# Antibody replacements against a FecR domain protein

The target is a FecR domain-containing protein from unclassified Acidobacteriota, possibly a single domain of it. Its site combines an N-terminal loop and helix with a glycine-rich loop and nearby strands.

Target sequence: MTSIQPATVPSAAVLSTWQSHTWDNGISLTQVSALDRVFVRTRNSLYEIIVSSPASGDVLVRGGEFFPEFTSARVAGATLGGSFLKLRSIHVGFRLELSLGQSFVLTSPVERIDVATDVSVSG

Starting antibody Fv: VH: EVQLQQSGPELVKPGASVKMSCKASGYTFTDSYMHWVKQKPGQGLEWIGFIYPGDGDTKYNEKFKGKATLTSDKSSSTAYMELSSLTSKDSAVYYCARQLDEDGPMDYWGQGTTLTVSS VL: DVLMTQTPLSLPVSLGDQASISCRSSQSLVTNDIMVGVEWYLQKPGQSPKLLIYKTSYRDSGVPDRFSGSGSGTDFTLKISRVEAEDLGVYYCFQSLQDKHTFGGGTKLEIK

Computed backbone of the complex, before any changes:
Amino acid sequence: MTSIQPATVPSAAVLSTWQSHTWDNGISLTQVSALDRVFVRTRNSLYEIIVSSPASGDVLVRGGEFFPEFTSARVAGATLGGSFLKLRSIHVGFRLELSLGQSFVLTSPVERIDVATDVSVSG
Amino acid sequence: EVQLQQSGPELVKPGASVKMSCKASGYTFTDSYMHWVKQKPGQGLEWIGFIYPGDGDTKYNEKFKGKATLTSDKSSSTAYMELSSLTSKDSAVYYCARQLDEDGPMDYWGQGTTLTVSS
Amino acid sequence: DVLMTQTPLSLPVSLGDQASISCRSSQSLVTNDIMVGVEWYLQKPGQSPKLLIYKTSYRDSGVPDRFSGSGSGTDFTLKISRVEAEDLGVYYCFQSLQDKHTFGGGTKLEIK
């Protein structure tokens, strides 16, 4: 399980700062397996995410007041709330954008991410 | 309600300068970007640049460097654009447009300021 | 500079028609898995531009659901499922890749 570390964020208005950002405090869904569970703690809520398709970012999500029961969604990515989006990823210090087709849910800033797999890892 | 109220039409001679304004209300002026956009009669939109009033940072379309100067006044919640060395090619409507968040869209636009440069 | 090329330049329609407007960027708007979303603006005659779509596919508040946006990379599309009289005007796409903010040339939606 990855521990939470403080994160700086890039400038929302300057794409080059997004390109030079290290992106080392989060996960890309392409790095996890189907049916892995991802727990995302935001400032305001806890989201439980079951990854349906890592390549597309399709998930089932439950948590917060937006998802009282598991709901189909897509992890669009990490954002600061505007037009820039780090695709199919979840990062500490950023807001998580979940697409519901032509609408979306935007979480408060992510504070902690834990990934659980079928195989226990003692450490 | 967010409003952007632009200054009235300007009629100026070639070679002069003009400074137009965009007064913002209904939001925290220093937390958003202000963009400026040019539209010549019967033509499309052309991005000039933006200012971030919180720290005064600006970015310009290369075509408008040396032509346009963007400033703001935090105390009056007003953004300004000065256009220098005016020619007839500068005759256009000029819009200000707010970008709400650090990377959000231009979600509110002023009514436009018409500039006419003629001898 | 990133050029945004819109087609068609003029799109004559009858009310109730489906309309489709294309916007192509001269370079990909995705780099290192960072996407810069395309925005769509409508300028009705005599009015300021108004935001319709941002992040390629999300409608601004109050925009009817007959408007939809899609695309990725270099190719982006705005569709209107049933054109109404209030939809007439000039449509512009917009992008902000590498701080080089660019509008497309515009597509005039007009009655046949």

All structures and outcomes here are computed predictions, with no affinity measurements behind them. Numbering is sequential along each chain. H: and L: mark the binder's heavy and light chains, and target residues have no prefix. Each step is compared with the current lead, initially the starting design.

## Step 1: H:Y33E + H:D103T + L:D33G + L:Y58I

What happens when CDR-H1, H3, L1 and L2 change together?

Prediction: The variant ranks worse and is dropped. In the lead, H:Asp103 hydrogen-bonds to the Gly82 and Phe84 backbone, L:Asp33 pairs with the Leu87 backbone, L:Tyr58 engages Glu97 and Phe104, and H:Tyr33 grazes Ser11 and Ala13. The variant cannot be placed reliably, and no single replacement can be blamed.

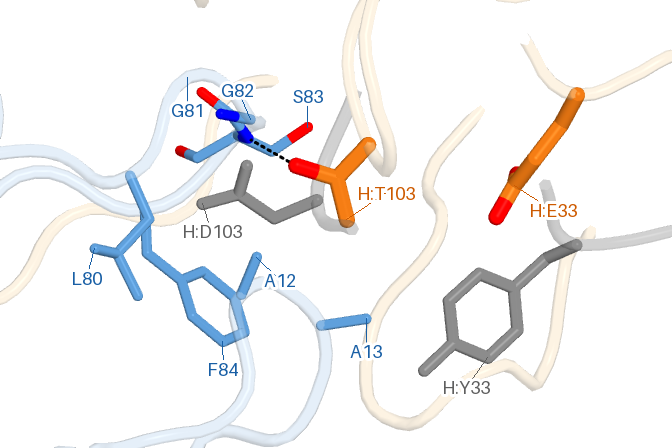
H:D103T and H:Y33E near Ala12, Ala13 and Leu80 to Phe84, with old side chains gray, new ones orange and target residues blue. The close-ups each come from a single predicted structure, whose polar contacts are dashed; a bond that most other predictions lack is treated as absent in the text.

## Step 2: L:M35Y

How does an aromatic ring fare in mid CDR-L1?

Prediction: It ranks about the same, so methionine stays. Both residues pair with the Leu85 backbone and lie against Leu85 and Leu87, suggesting that this hydrophobic patch accepts a flexible chain or a ring.

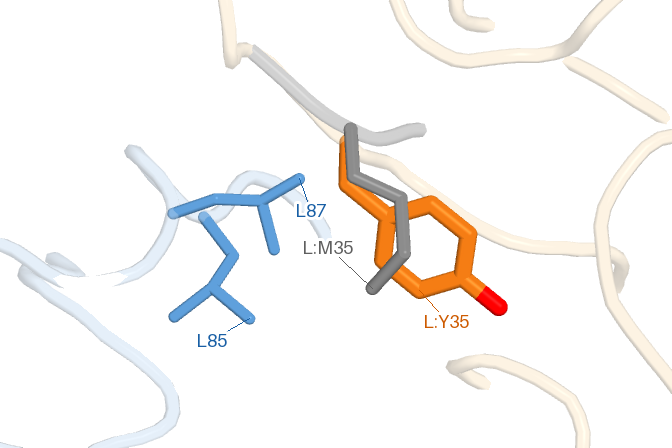
L:M35Y beside Leu85 and Leu87.

## Step 3: L:N32Y + L:M35Y + L:V36Y + L:Y58L

What if CDR-L1 gains tyrosines while CDR-L2 gives one up?

Prediction: This combination is expected to hurt and is set aside. Beforehand, the L:Asn32 backbone bonds to Lys86 and L:Val36 sits against Leu15 and Phe84. Tyrosine might crowd the valine's space, and leucine lacks the hydroxyl that L:Tyr58 offers Glu97, but the new pose is too uncertain to check either idea.

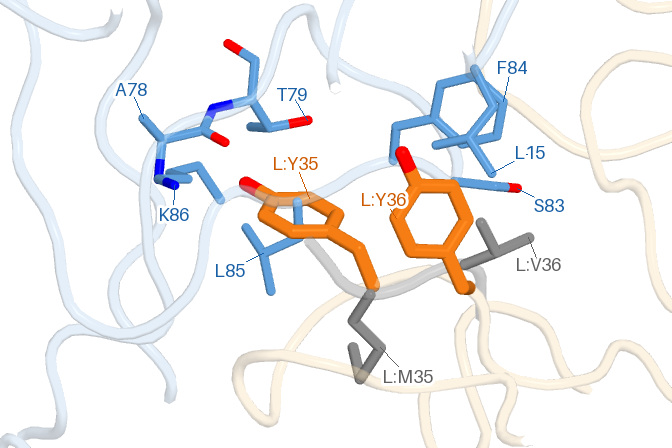
L:M35Y and L:V36Y, laid onto the earlier design's pose, near Leu15, Phe84 and Leu85.

## Step 4: L:D99S

Does shortening this CDR-L3 side chain matter?

Prediction: Binding is expected to stay much the same, and the lead stands. Aspartate touches Val14 and hydrogen-bonds to the Leu15 backbone, while serine makes no lasting contact. Those interactions appear dispensable in this design.

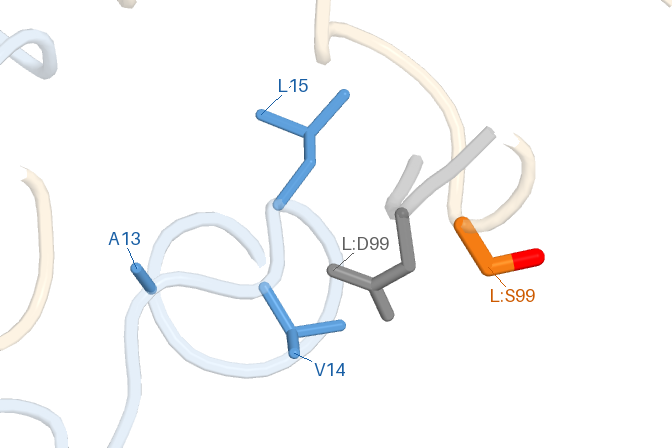
L:D99S near Ala13, Val14 and Leu15.

## Step 5: H:E102F

What follows from trading a CDR-H3 charge for a ring?

Prediction: H:E102F is predicted to strengthen binding and becomes part of the current lead. Glutamate rests on Ala12 and pairs with the Ala13 backbone. Phenylalanine instead lies against Ser11, Ala13 and Leu80, an uncharged surface that plausibly suits a nonpolar ring better than a carboxylate. Elsewhere, H:Tyr33 gains contact with Ala12, H:Asp103 with Trp18, and L:Tyr54 with Gly82.

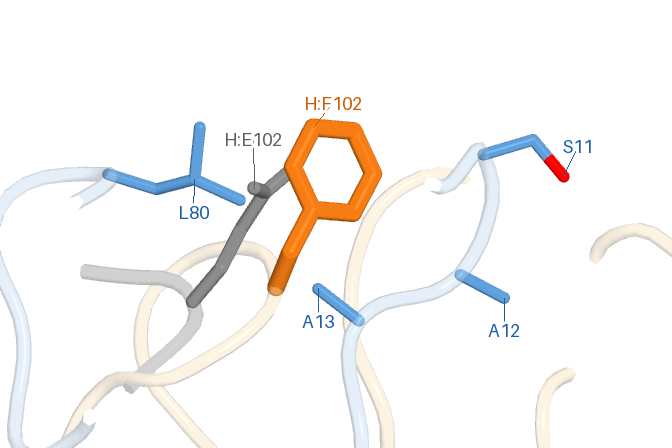
H:E102F with Ser11, Ala12, Ala13 and Leu80.

## Step 6: L:T31F

What does phenylalanine do at this CDR-L1 position?

Prediction: It ranks worse, so threonine remains. The ring presses against Gln19, which threonine only brushes, but H:Phe102 loses Leu80 and L:Tyr54 loses Gly82. Added bulk may shift how the whole antibody sits.

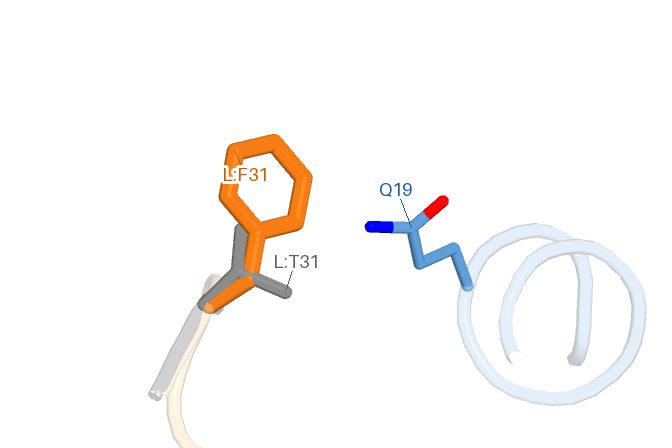
L:T31F beside Gln19.

## Step 7: L:I34W

How does a larger CDR-L1 residue fare against the helix?

Prediction: The ranking is essentially unchanged, and isoleucine is retained. Tryptophan keeps Trp18 and Gln19 and also reaches Leu15, Trp23 and Lys86. Losing the L:Asn32 bond to Lys86 and the L:Tyr54 contact with Gly82 may cancel that wider coverage.

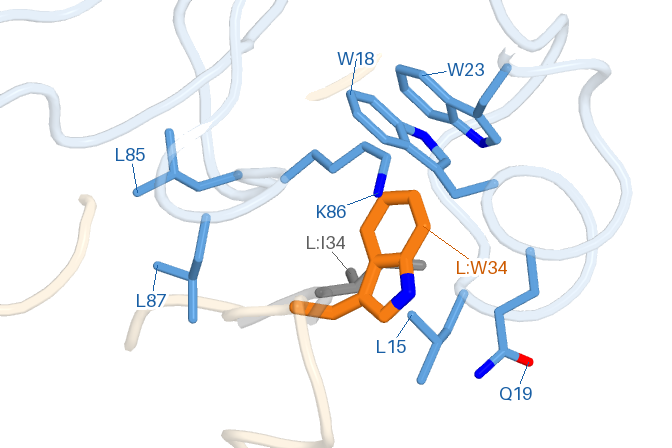
L:I34W among Leu15, Trp18, Gln19, Trp23 and Lys86.

## Step 8: L:D33A

What if this CDR-L1 aspartate loses its carboxylate?

Prediction: Alanine is predicted to weaken binding and is discarded. Aspartate bonds to Leu87 backbone to backbone, which alanine could also do, so that contact does not explain the result. The variant has no dependable pose; perhaps the carboxylate shapes the loop or complements nearby Lys86.

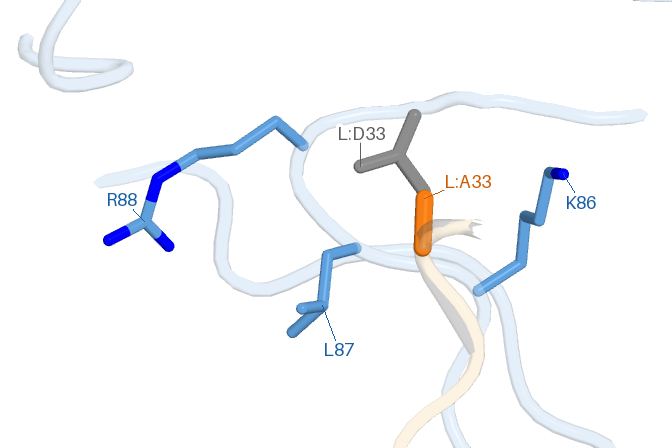
L:D33A near Lys86, Leu87 and Arg88.

## Step 9: H:F102D

How does a short acid compare with the CDR-H3 ring?

Prediction: Aspartate is expected to hurt, so phenylalanine stays. Packing against Ser11, Ala13 and Leu80 gives way to contact with Ala12 alone, and H:Tyr33 loses Ala12. Both acids tried here trail phenylalanine, supporting a preference for nonpolar bulk.

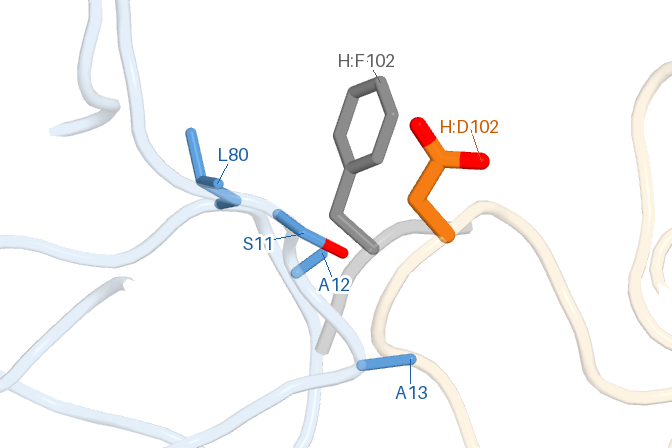
H:F102D with Ser11, Ala12, Ala13 and Leu80.

## Step 10: L:D99N

What does an amide do in place of the CDR-L3 acid?

Prediction: The design ranks worse, leaving the lead unchanged. In the current lead, aspartate hydrogen-bonds to the backbone and side chain of Ser16; asparagine merely rests on Val14. Serine was tolerated before H:E102F, so the cost may depend on that background or on asparagine itself.

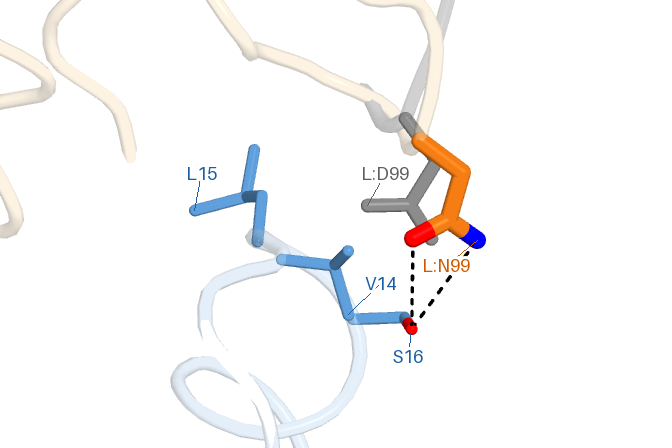
L:D99N near Val14, Leu15 and Ser16.

## Step 11: H:G104H + L:N32E + L:G37Q + L:Y58R

What comes of replacing glycines while adding charges?

Prediction: This set is predicted to weaken binding greatly and is dropped. In the lead, H:Gly104 skims Gly82 and Ser83, L:Gly37 pairs with the Ser83 backbone, L:Asn32 bonds to Lys86, and L:Tyr58 meets Glu97 and Phe104. Larger residues may crowd the glycine positions, and arginine may lose the ring's packing. Without a reliable pose, the cause stays open.

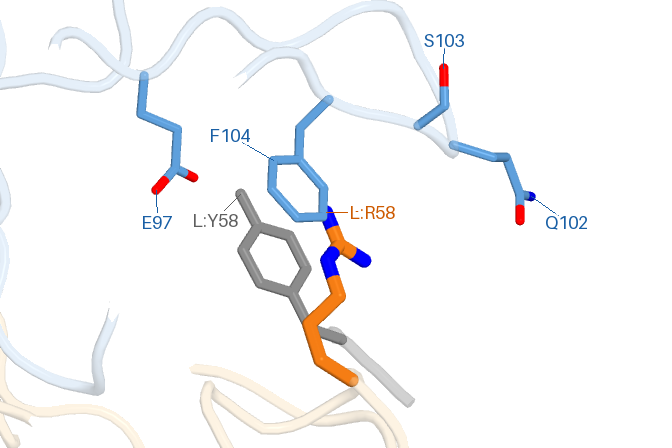
L:Y58R near Glu97 and Phe104.

## Step 12: H:P105L

What happens when the CDR-H3 proline becomes leucine?

Prediction: Leucine is expected to help and is carried forward. Proline hardly reaches Ser83, whereas leucine settles against Gly82, whose lack of a side chain allows close approach. A freer backbone may also contribute: H:Phe102 trades Ser11 for Arg95, while H:Tyr33 bonds to Ser11 and H:Lys59 meets Val14.

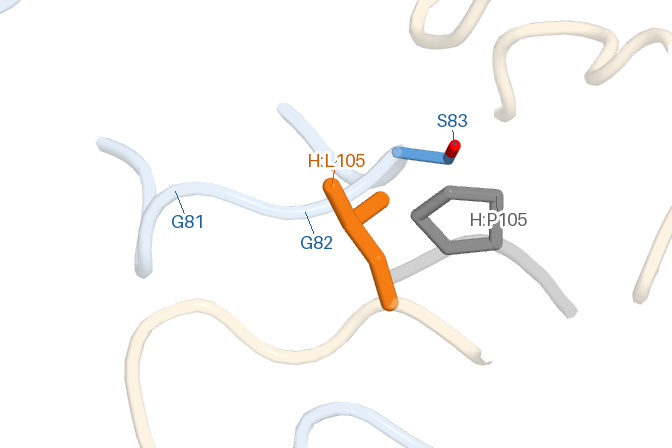
H:P105L beside Gly81, Gly82 and Ser83.

## Step 13: H:D101Q + H:D107R + L:N32E + L:M35Y

How do these joint CDR-H3 and CDR-L1 replacements fare?

Prediction: The combination ranks better and becomes the current lead. Where H:Asp101 only grazes Ala12 and Leu80, glutamine hydrogen-bonds to the Ser11 backbone, rests on Ala12 and pairs backbones with Ala13. L:Glu32 turns faint contacts into hydrogen bonds with Gln19 and, through its backbone, Lys86. L:Tyr35 keeps Leu85 and adds Leu87. Neither H:Asp107 nor H:Arg107 touches the target steadily.

The new hydrogen bonds are a plausible cause, but no replacement can take individual credit. L:M35Y alone was neutral earlier, and L:N32E also appeared in the unfavorable step 11.

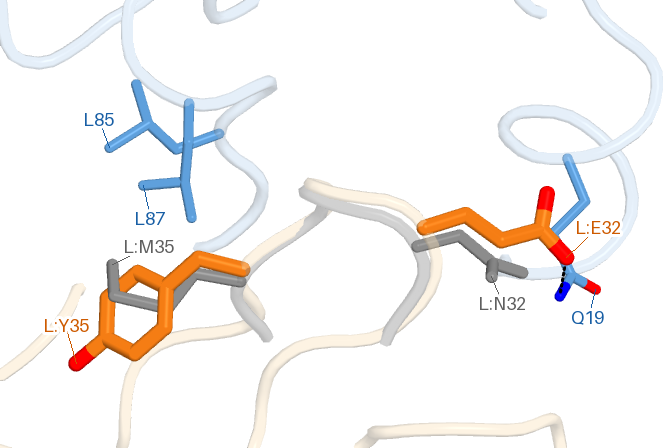
L:M35Y and L:N32E with Gln19, Leu85 and Leu87.

## Step 14: L:K100P

Does a proline in CDR-L3 change anything?

Prediction: Little change in binding is expected, and lysine stays. Neither residue holds a contact with the target, which fits the neutral result.

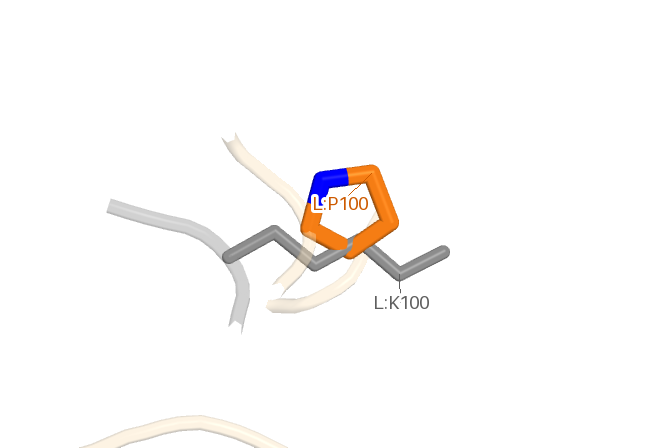
L:K100P, with no target residue close enough to draw.

## Step 15: L:D33P

What about a proline in CDR-L1?

Prediction: It ranks worse and is not kept. Proline preserves aspartate's contact with Lys86 and backbone bond to Leu87, but L:Glu32 loses its bonds to Gln19 and Lys86, and L:Val30 leaves Leu87. Together with the alanine result, this suggests that aspartate supports the surrounding loop.

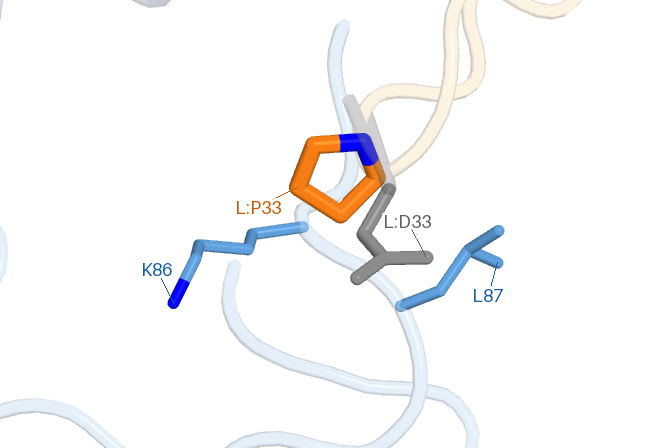
L:D33P beside Lys86 and Leu87.

## H:D101Q + H:E102F + H:P105L + H:D107R + L:N32E + L:M35Y

The best design combines steps 5, 12 and 13. It ranks far better than the start, and its interface is modelled with confidence.

Final sequence: VH: EVQLQQSGPELVKPGASVKMSCKASGYTFTDSYMHWVKQKPGQGLEWIGFIYPGDGDTKYNEKFKGKATLTSDKSSSTAYMELSSLTSKDSAVYYCARQLQFDGLMRYWGQGTTLTVSS VL: DVLMTQTPLSLPVSLGDQASISCRSSQSLVTEDIYVGVEWYLQKPGQSPKLLIYKTSYRDSGVPDRFSGSGSGTDFTLKISRVEAEDLGVYYCFQSLQDKHTFGGGTKLEIK

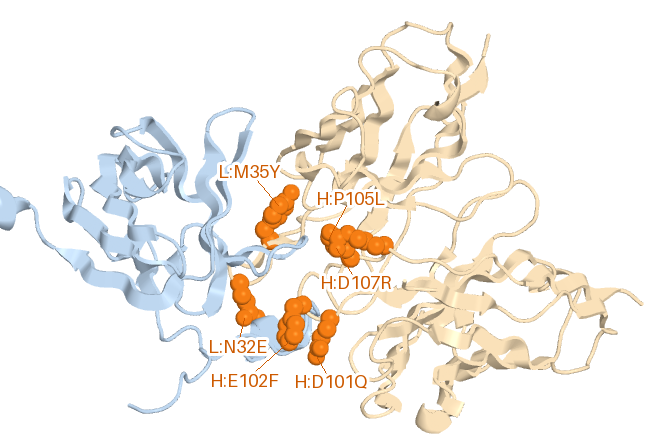
The final complex, with the target pale blue, the binder pale orange and side chains that differ from the start as orange spheres.

## What this target wants from a binder

The predictions favor a CDR-L1 whose backbone pairs with Leu87, Leu85 and Ser83 through L:Asp33, L:Tyr35 and L:Gly37. Hydrophobic side chains accompany it: isoleucine or tryptophan at L:34 against the helix, and methionine or tyrosine at L:35 against the leucines. L:Lys55 forms a salt bridge with Glu97 and L:Tyr58 hydrogen-bonds to it, though neither is tested alone.

In CDR-H3, they favor phenylalanine at H:102 near Ser11 and leucine at H:105 against Gly82. Hydrogen-bonding glutamine at H:101 is supported only as part of a group.

They disfavor acids at H:102, phenylalanine at L:31, alanine or proline at L:33, and asparagine at L:99. Replacing L:Tyr58 or enlarging the interface glycines also looks risky, although that evidence comes only from combined replacements.